Engineer: The target is an SCP domain-containing protein from Cyanophyceae.

Target sequence: MAKLVNRYRANHDLPKIPLSKALTIVGNRHVRDLYKHDGLNGSLHSWSDAPYDAKNPDTYPAMWEAPQRLKTGYPGNGYENAYGASGFPVTPKGAFQAWKNSPPHNAVMLNEGIWANISWNALGIGIHKGFAVLWFGGESDPTGKPARES

Starting minibinder sequence: QLRRFSDEELRRLLEEFEERFEEEMRRRFPEMPKFFREMMRNFKKSFSPKSFRESLRESSRAEQGIVGWNPPFEMFKEFLERR

Structure prediction before any mutation:
């Protein structure tokens, strides 16, 4: 999944995003939490212990504080693309194509739209059962790279 | 609801919305004022009535399996729904 994102960025003359051990921990924990809790009724930025509602800005830290809340050592906020497929396993390519074909999700991968003045220096990945996530961070990850790509 | 607003009305309402968005985000997240101000600026820069209406249609489909974080879009959508 990370190779698909970075190849796509390279095709748009963008720098590759370094893989992040900390944000991959976040991604792996989130997809497992979503699976364990039946996708939280499609609220895919929610955690079972930190609800998120797109219509309530007071809940936005449930997403961006996840790296700190999980005590990963990541020094900044994280931002998520999420994908859920009911009844079927998610493939890396399937999730990537879904995000690419969705303008707001494509924009975060390519630093477009609301992300135009942000540079990504950390990329995390999670995929488990019917869920896939990408985690983006502006800070470099001092804890290192993951042992392998998710 | 989408058909209620002309292109000119959407542009005018976006200008009214910008100040509210920045004020609300400054009040809630006072340590991040530059982040949301730049986000709002970039939202306006890429805004067109056509692209916005297309994003609203995508939002209806995406609620079933794909989710991303776009505060100006979500809050502008709600701002319009209150009108």
């Amino acid at each position: 999944m990370a190779k698909l994102v970075n190849r796509y960025r390279a095709n748009h003359d963008l720098p590759k995003i370094p893989l992040s051990k900390a944000l991959t921990i976040v991604g792996n924990r989130h997809v497992r939490d979503l699976y364990k809790h039946d996708g939280l009724n499609g609220s895919l930025h929610s955690w079972s212990d930190a609800p998120y509602d797109a219509k309530n800005p007071d809940t936005y830290p449930a997403m961006w504080e996840a790296p700190q809340r999980l005590k990963t050592g990541y020094p900044g906020n994280g931002y998520e693309n999420a994908y859920g497929a009911s009844g079927f396993p998610v493939t890396p390519k399937g999730a990537f194509q879904a995000w690419k074909n969705s303008p707001p999700h494509n924009a975060v991968m390519l630093n477009e739209g609301i992300w135009a003045n942000i540079s990504w220096n950390a990329l995390g990945i999670g995929i488990h059962k019917g869920f896939a996530v990408l985690w983006f961070g502006g800070e470099s990850d001092p804890t290192g790279k993951p042992a392998r790509e998710s | 609801q989408l058909r209620r607003f002309s292109d000119e009305e959407l542009r005018r309402l976006l200008e009214e919305f910008e100040e509210r968005f920045e004020e609300e985000m400054r009040r809630r997240f006072p340590e991040m004022p530059k982040f949301f101000r730049e986000m709002m600026r970039n939202f306006k820069k890429s805004f067109s009535p056509k692209s916005f209406r297309e994003s609203l249609r995508e939002s209806s489909r995406a609620e079933q399996g794909i989710v991303g974080w776009n505060p100006p879009f979500e809050m502008f959508k709600e701002f319009l729904e209150r009108r």

Analyst: Every structure and outcome here is a computational prediction, with nothing measured experimentally.

Engineer: What happens with the binder substitutions R28E and Q64I?

Analyst: The modelled interaction gets weaker, so the starting design remains the parent. In the binder's first helix, R28 lies against target P57 and forms a salt bridge with target D58. Glutamate gives up both and brings a negative charge close to that aspartate. Repulsion is a plausible cause, although the loop substitution Q64I, which adds contact with target Y83, comes in the same candidate.

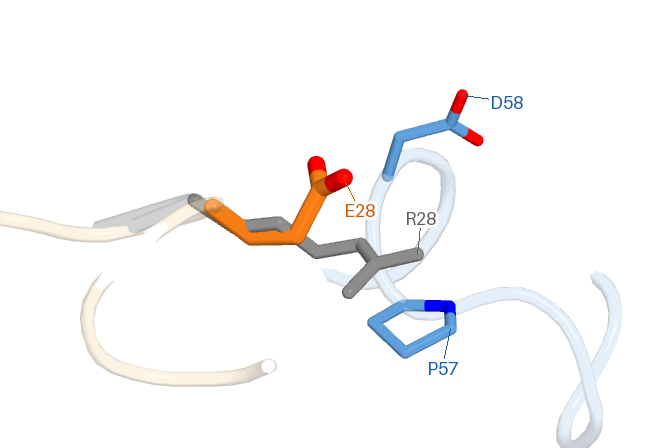
R28E beside target P57 and D58, with the old side chain in gray, the new one in orange and target residues in blue. Here and below, any dashes link polar atoms that lie close in one sampled model; the text counts only contacts that most of the models share.

Engineer: What about F29Y together with E38R?

Analyst: The candidate is about level by the score, and the parent stays. Binder loop residue F29 rests on target P57, P61 and W64; tyrosine keeps the latter two and hydrogen-bonds to the P57 backbone. In the second helix, E38R gives up a hydrogen bond to target N117 and only grazes that area. The effects may cancel, or both may be small.

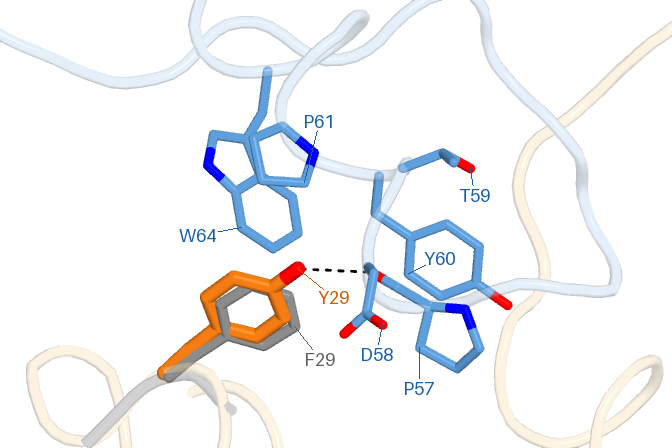
F29Y with target P57, P61, W64 and their neighbours.

Engineer: And N70A alone?

Analyst: It is inferior by the score and is dropped. Binder loop residue N70 sits against target I114, whereas alanine scarcely reaches I114 or P104. A methyl group is probably too short to cover this nonpolar patch.

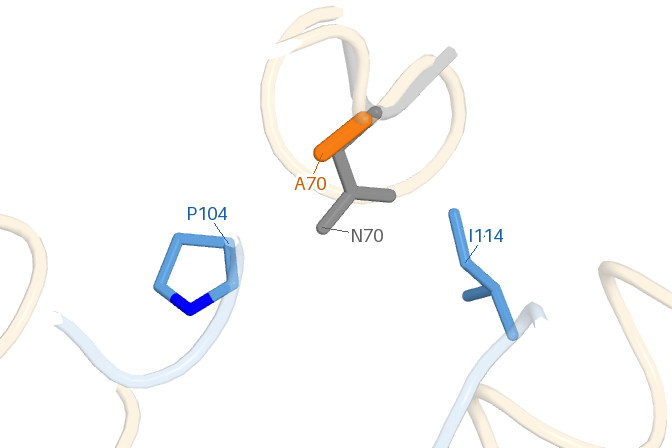
N70A near target P104 and I114.

Engineer: How does F36D fare?

Analyst: The modelled interaction gets much weaker, so the parent is kept. F36, in the binder's second helix, packs against target W64. With aspartate there is no reliable predicted arrangement of the complex, so its contacts are unknown. Putting a charge in place of a ring beside tryptophan may disrupt the hydrophobic interface, the binder's own packing, or both.

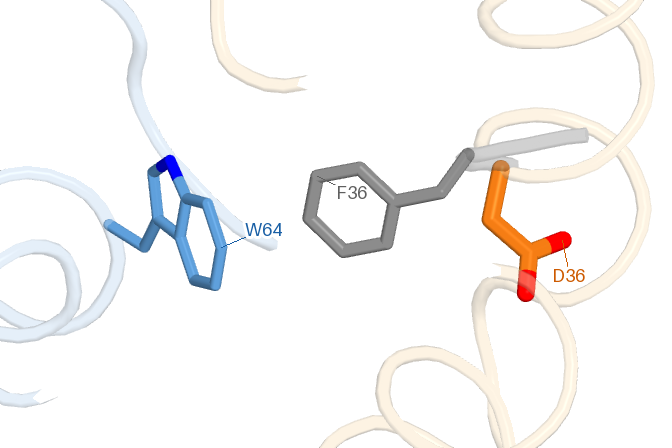
F36D and target W64.

Engineer: What do F43Y and V67T do together?

Analyst: This candidate is superior by the score and becomes the parent. In the second helix, binder Y43 meets target I114 just as phenylalanine does. In the loop, binder T67 retains valine's backbone hydrogen bonds to target A82 and H105, adds one to H45, and loses packing with L44. A more polar residue may suit these histidines, but the added bond uses the backbone, and neither substitution is tested alone.

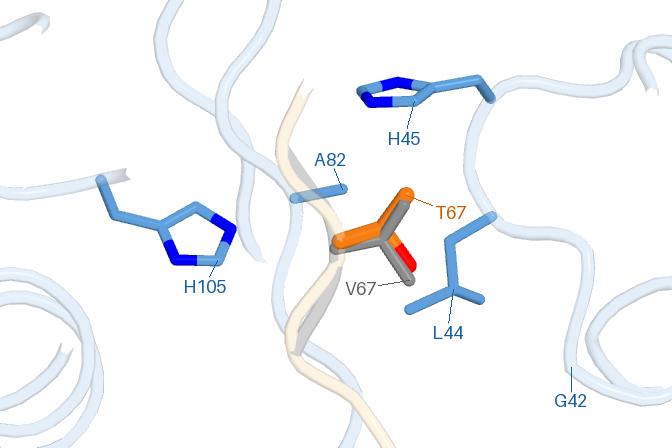
V67T among target L44, H45, A82 and H105.

Engineer: On that parent, what does binder E58D do?

Analyst: The modelled interaction is essentially unchanged, and glutamate stays. From the third helix, binder E58 only brushes target S102, P103 and P104, and the shorter aspartate makes no lasting contact. There seems to be little to lose here.

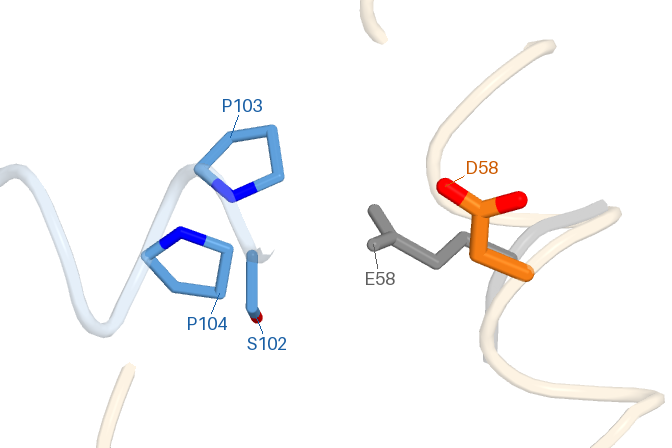
Binder E58D near target S102, P103 and P104.

Engineer: How about E38K with Q64R?

Analyst: By the score it roughly ties with the parent, so neither is kept. Binder E38 hydrogen-bonds to target N117; lysine lies against that residue and bonds to its backbone. Binder Q64 has no persistent contact, and arginine merely skims target G84. Since asparagine is neutral, it plausibly accepts a partner of either charge at binder position 38.

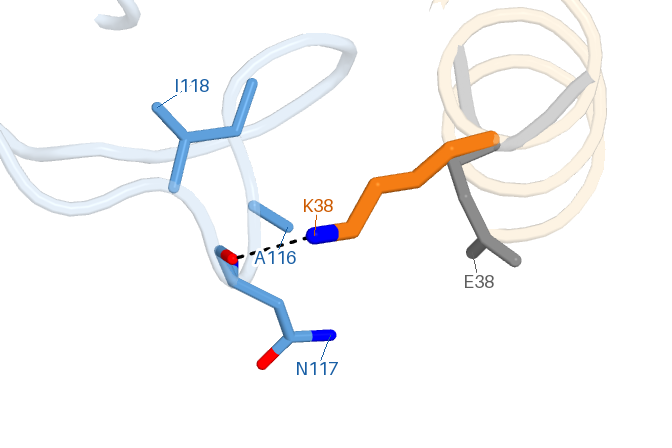
E38K beside target A116, N117 and I118.

Engineer: What is the outcome for W69F and E78L?

Analyst: The modelled interaction gets stronger, and both substitutions carry forward. Binder loop residue W69 occupies a pocket formed by target Y52, Y60, M63, W64, Y79 and W115, and phenylalanine reaches the same residues. In the fourth helix, E78L trades a salt bridge with target K55 for packing against it. The smaller ring may fit more comfortably, or leucine may suit lysine's hydrocarbon stem; the contacts do not settle which matters.

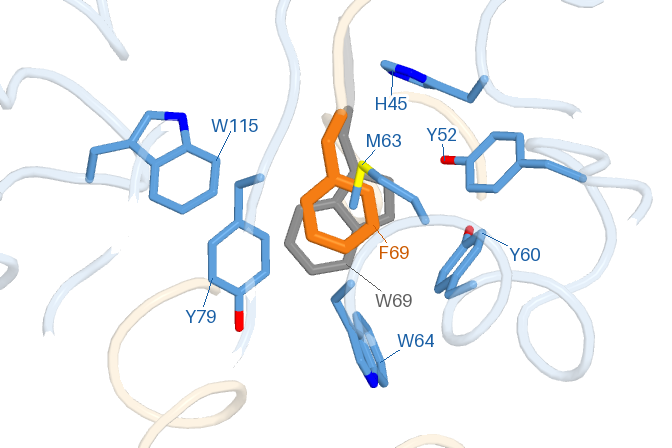
W69F among target Y52, Y60, M63, W64, Y79 and W115.

Engineer: And N42Q combined with M75W?

Analyst: That candidate is far inferior by the score and is discarded. In the second helix, binder Q42 keeps asparagine's contact with target I114 and adds A116. In the fourth, binder W75 keeps methionine's contact with target P57 and adds a hydrogen bond to Y60. However, binder F69 loses touch with target Y52. The bulky tryptophan might disturb the nearby pocket, but these contacts do not fully explain so large a loss.

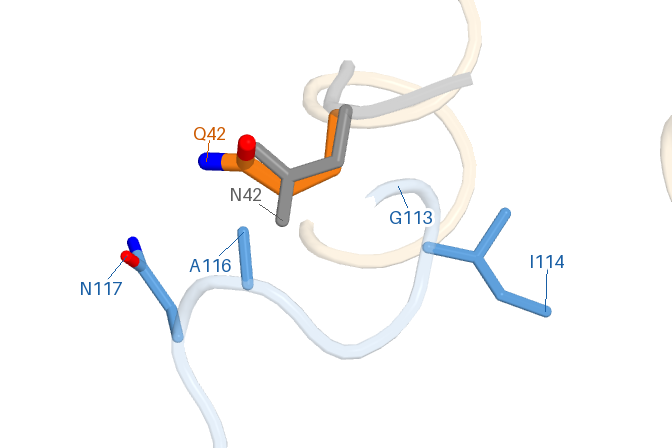
N42Q with target G113, I114, A116 and N117.

Engineer: What does I66D do?

Analyst: It makes the modelled interaction stronger and joins the parent. Binder loop residue I66 lies against target A98, W99 and H105. Aspartate instead hydrogen-bonds to target H45 and H105 and rests against H45. Nearby, binder G65 and T67 lose their backbone bonds to target G84 and A82, while binder N70 gains contact with target I114. A carboxylate is a good partner for histidines, which probably outweighs the lost backbone pairing.

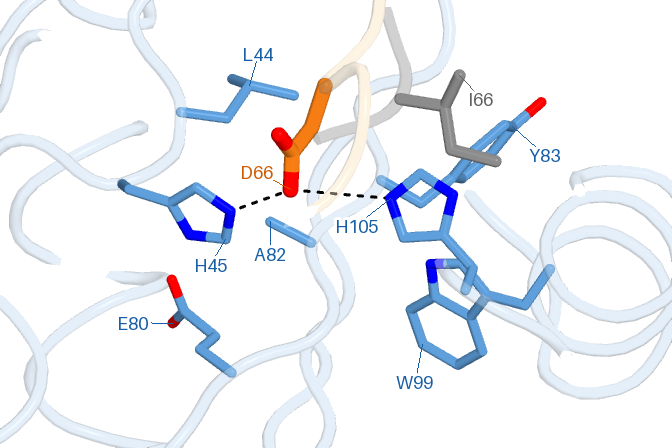
I66D with target H45, W99, H105 and surrounding residues.

Engineer: How does P71V compare?

Analyst: It is inferior by the score, by a wide margin, so proline stays. In the binder's fourth helix, either residue contacts target Y60, and the only contact lost is between binder N70 and target I114. That explains little. One inference is that proline's rigid backbone helps position the preceding loop, which carries binder F69.

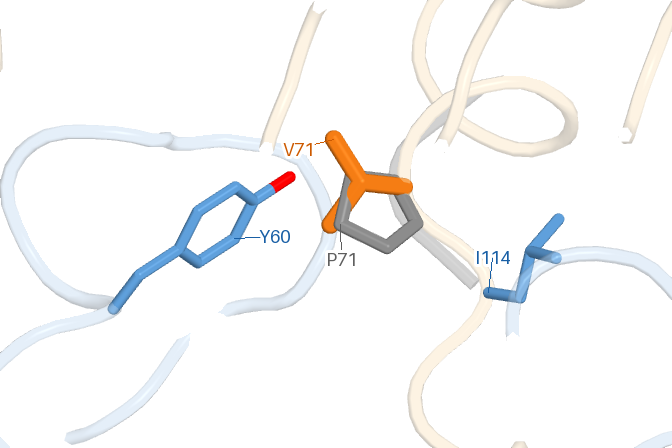
P71V near target Y60 and I114.

Engineer: What comes of M25N with E74L?

Analyst: The modelled interaction weakens, and the parent is unchanged. Binder M25, in the first helix, touches target P57, while asparagine makes no stable contact. In the fourth helix, binder position 74 meets target A54 as either glutamate or leucine. Binder E31 also ends up near the like charge of target E65, and binder D66 loses its packing with target H45. Reduced nonpolar cover of P57 may contribute, but the substitutions are not separated.

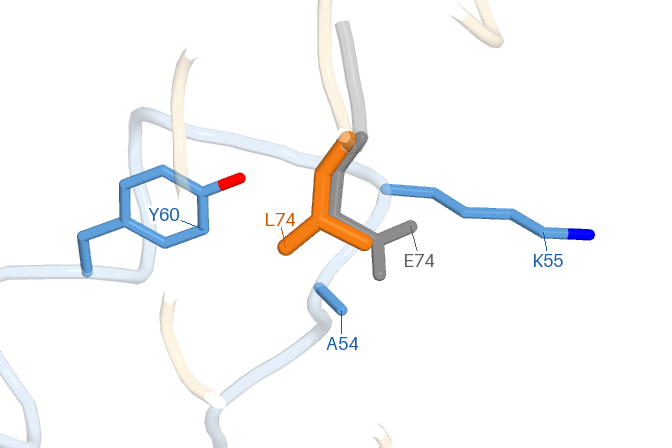
E74L beside target A54, K55 and Y60.

Engineer: And R28A plus P72A?

Analyst: The pair is inferior by the score and is not kept. Alanine at binder position 28 loses the salt bridge to target D58 and the packing with P57. In the fourth helix, binder P72 rests on target I114, which alanine hardly reaches. Either loss could matter, as could removing proline's backbone constraint.

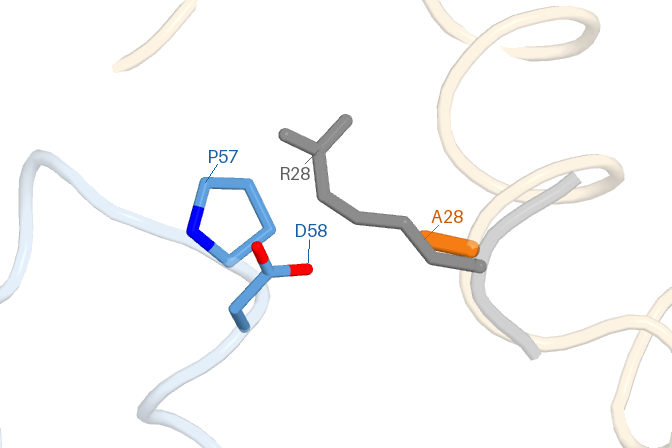
R28A beside target P57 and D58.

Engineer: What about binder S55M?

Analyst: The modelled interaction stays about the same, and serine is retained. In the third helix, binder S55 has no consistent target contact, and methionine just grazes target P104, so the position appears peripheral. Binder N70 also loses contact with target I114, suggesting that this contact alone is not decisive.

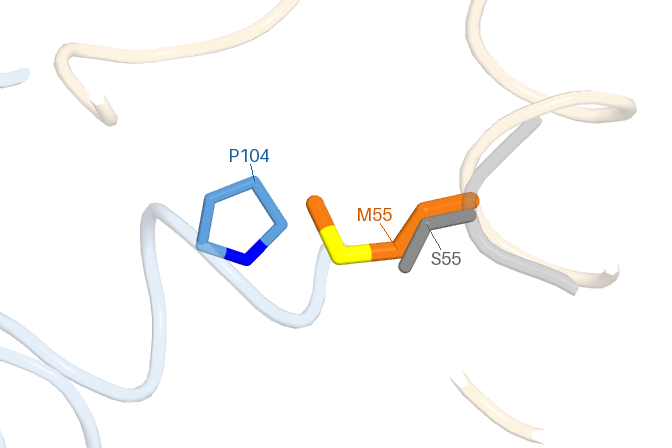
Binder S55M near target P104.

Engineer: What happens with N70F?

Analyst: It is comparable to the parent by the score and is not adopted. Phenylalanine keeps the contact with target I114 and extends to P104, while binder D66 loses packing against target H45. Taken with N70A, this suggests that the position benefits from more than a methyl group but gains nothing further from a large ring.

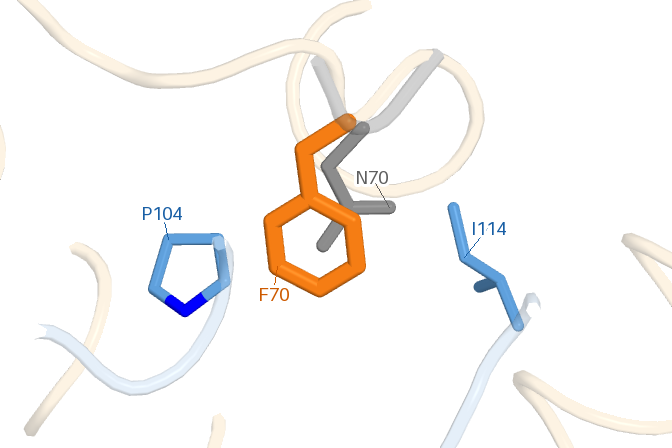
N70F near target P104 and I114.

Engineer: How does F29Y do when paired with Q64E?

Analyst: There is no appreciable change in the modelled interaction, so the parent stands. Binder Y29 again swaps packing against target P57 for a hydrogen bond to its backbone, keeping P61 and W64. Binder position 64 only skirts target L44 as either residue. Both F29Y candidates are consistent with either ring serving here.

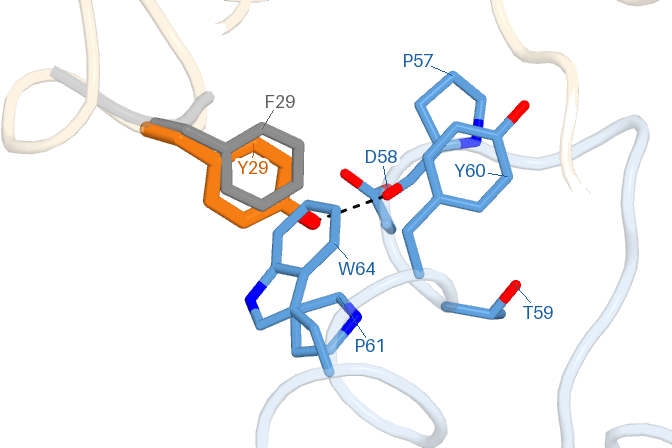
F29Y with target P57, Y60, P61 and W64.

Engineer: What is the effect of F69N?

Analyst: The modelled interaction becomes far weaker, and phenylalanine stays. Asparagine still touches target M63 and W115 and hydrogen-bonds to the backbone of target E80, but it leaves Y52, Y60, W64 and Y79. Binder D66 also loses its hydrogen bonds to the target histidines, and binder M32 parts from target W64. A small polar group apparently cannot fill this aromatic pocket, and the disturbance seems to spread along the loop.

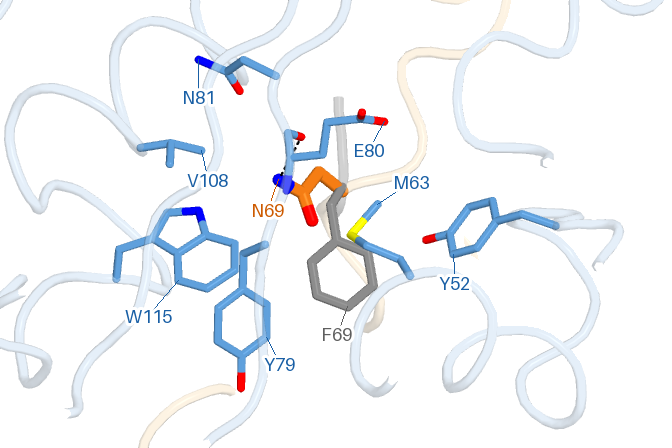
F69N among target Y52, M63, Y79, E80 and W115.

Engineer: And R28H with Y43V?

Analyst: By the score this candidate is greatly inferior, and neither substitution is kept. Binder H28 still lies against target P57, but offers target D58 a hydrogen bond in place of a salt bridge. Binder V43 nearly loses tyrosine's contact with target I114, and binder N42 loses its own. Reduced charge pairing and poorer cover of I114 may both contribute.

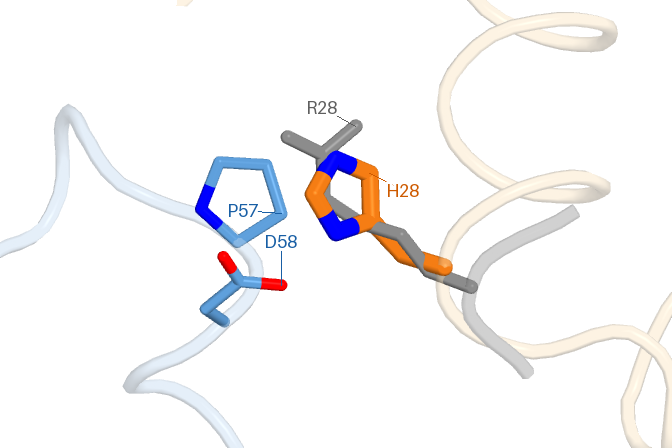
R28H beside target P57 and D58.

Engineer: Which design is best overall?

Analyst: The parent carrying F43Y, I66D, V67T, W69F and E78L. It is far superior to the start by the score, and its interface is predicted with confidence.

Its sequence: QLRRFSDEELRRLLEEFEERFEEEMRRRFPEMPKFFREMMRNYKKSFSPKSFRESLRESSRAEQGDTGFNPPFEMFKLFLERR

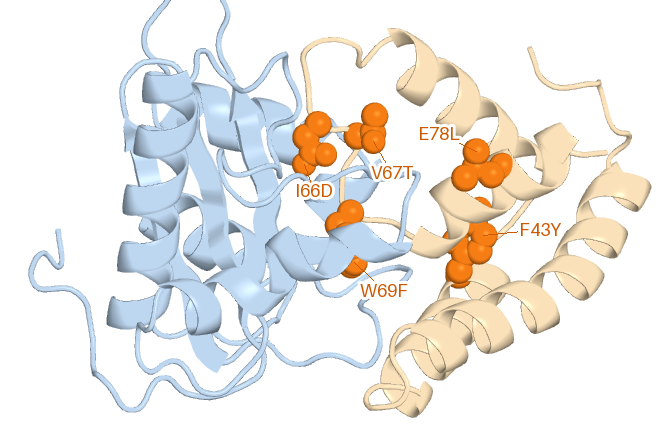
The whole final complex, with the target in pale blue, the binder in pale orange and side chains that differ from the start as orange spheres.

Engineer: What does this target want from a binder?

Analyst: The predictions favor an aromatic centre: binder F69 in the pocket lined by target Y52, Y60, M63, W64, Y79 and W115, binder F36 against target W64, and phenylalanine or tyrosine at binder position 29. Beside it, they favor aspartate at binder position 66, facing target H45 and H105, and proline at binder position 71.

The evidence around that centre is less direct, since it mostly comes from paired substitutions. It favors a positive binder R28 opposite target D58, methionines at binder positions 25 and 75 against target P57, and binder Y43 and P72 covering target I114. Binder T67 and L78 each belong to a favorable pair, while binder positions 38, 55, 58 and 64 appear more tolerant.

The predictions argue against small polar or charged replacements for binder F36 and F69, valine at 71 and alanine at 70. With less certainty about the individual cause, they also disfavor removing the positive charge at binder position 28, shrinking 43, or enlarging 42 and 75 together.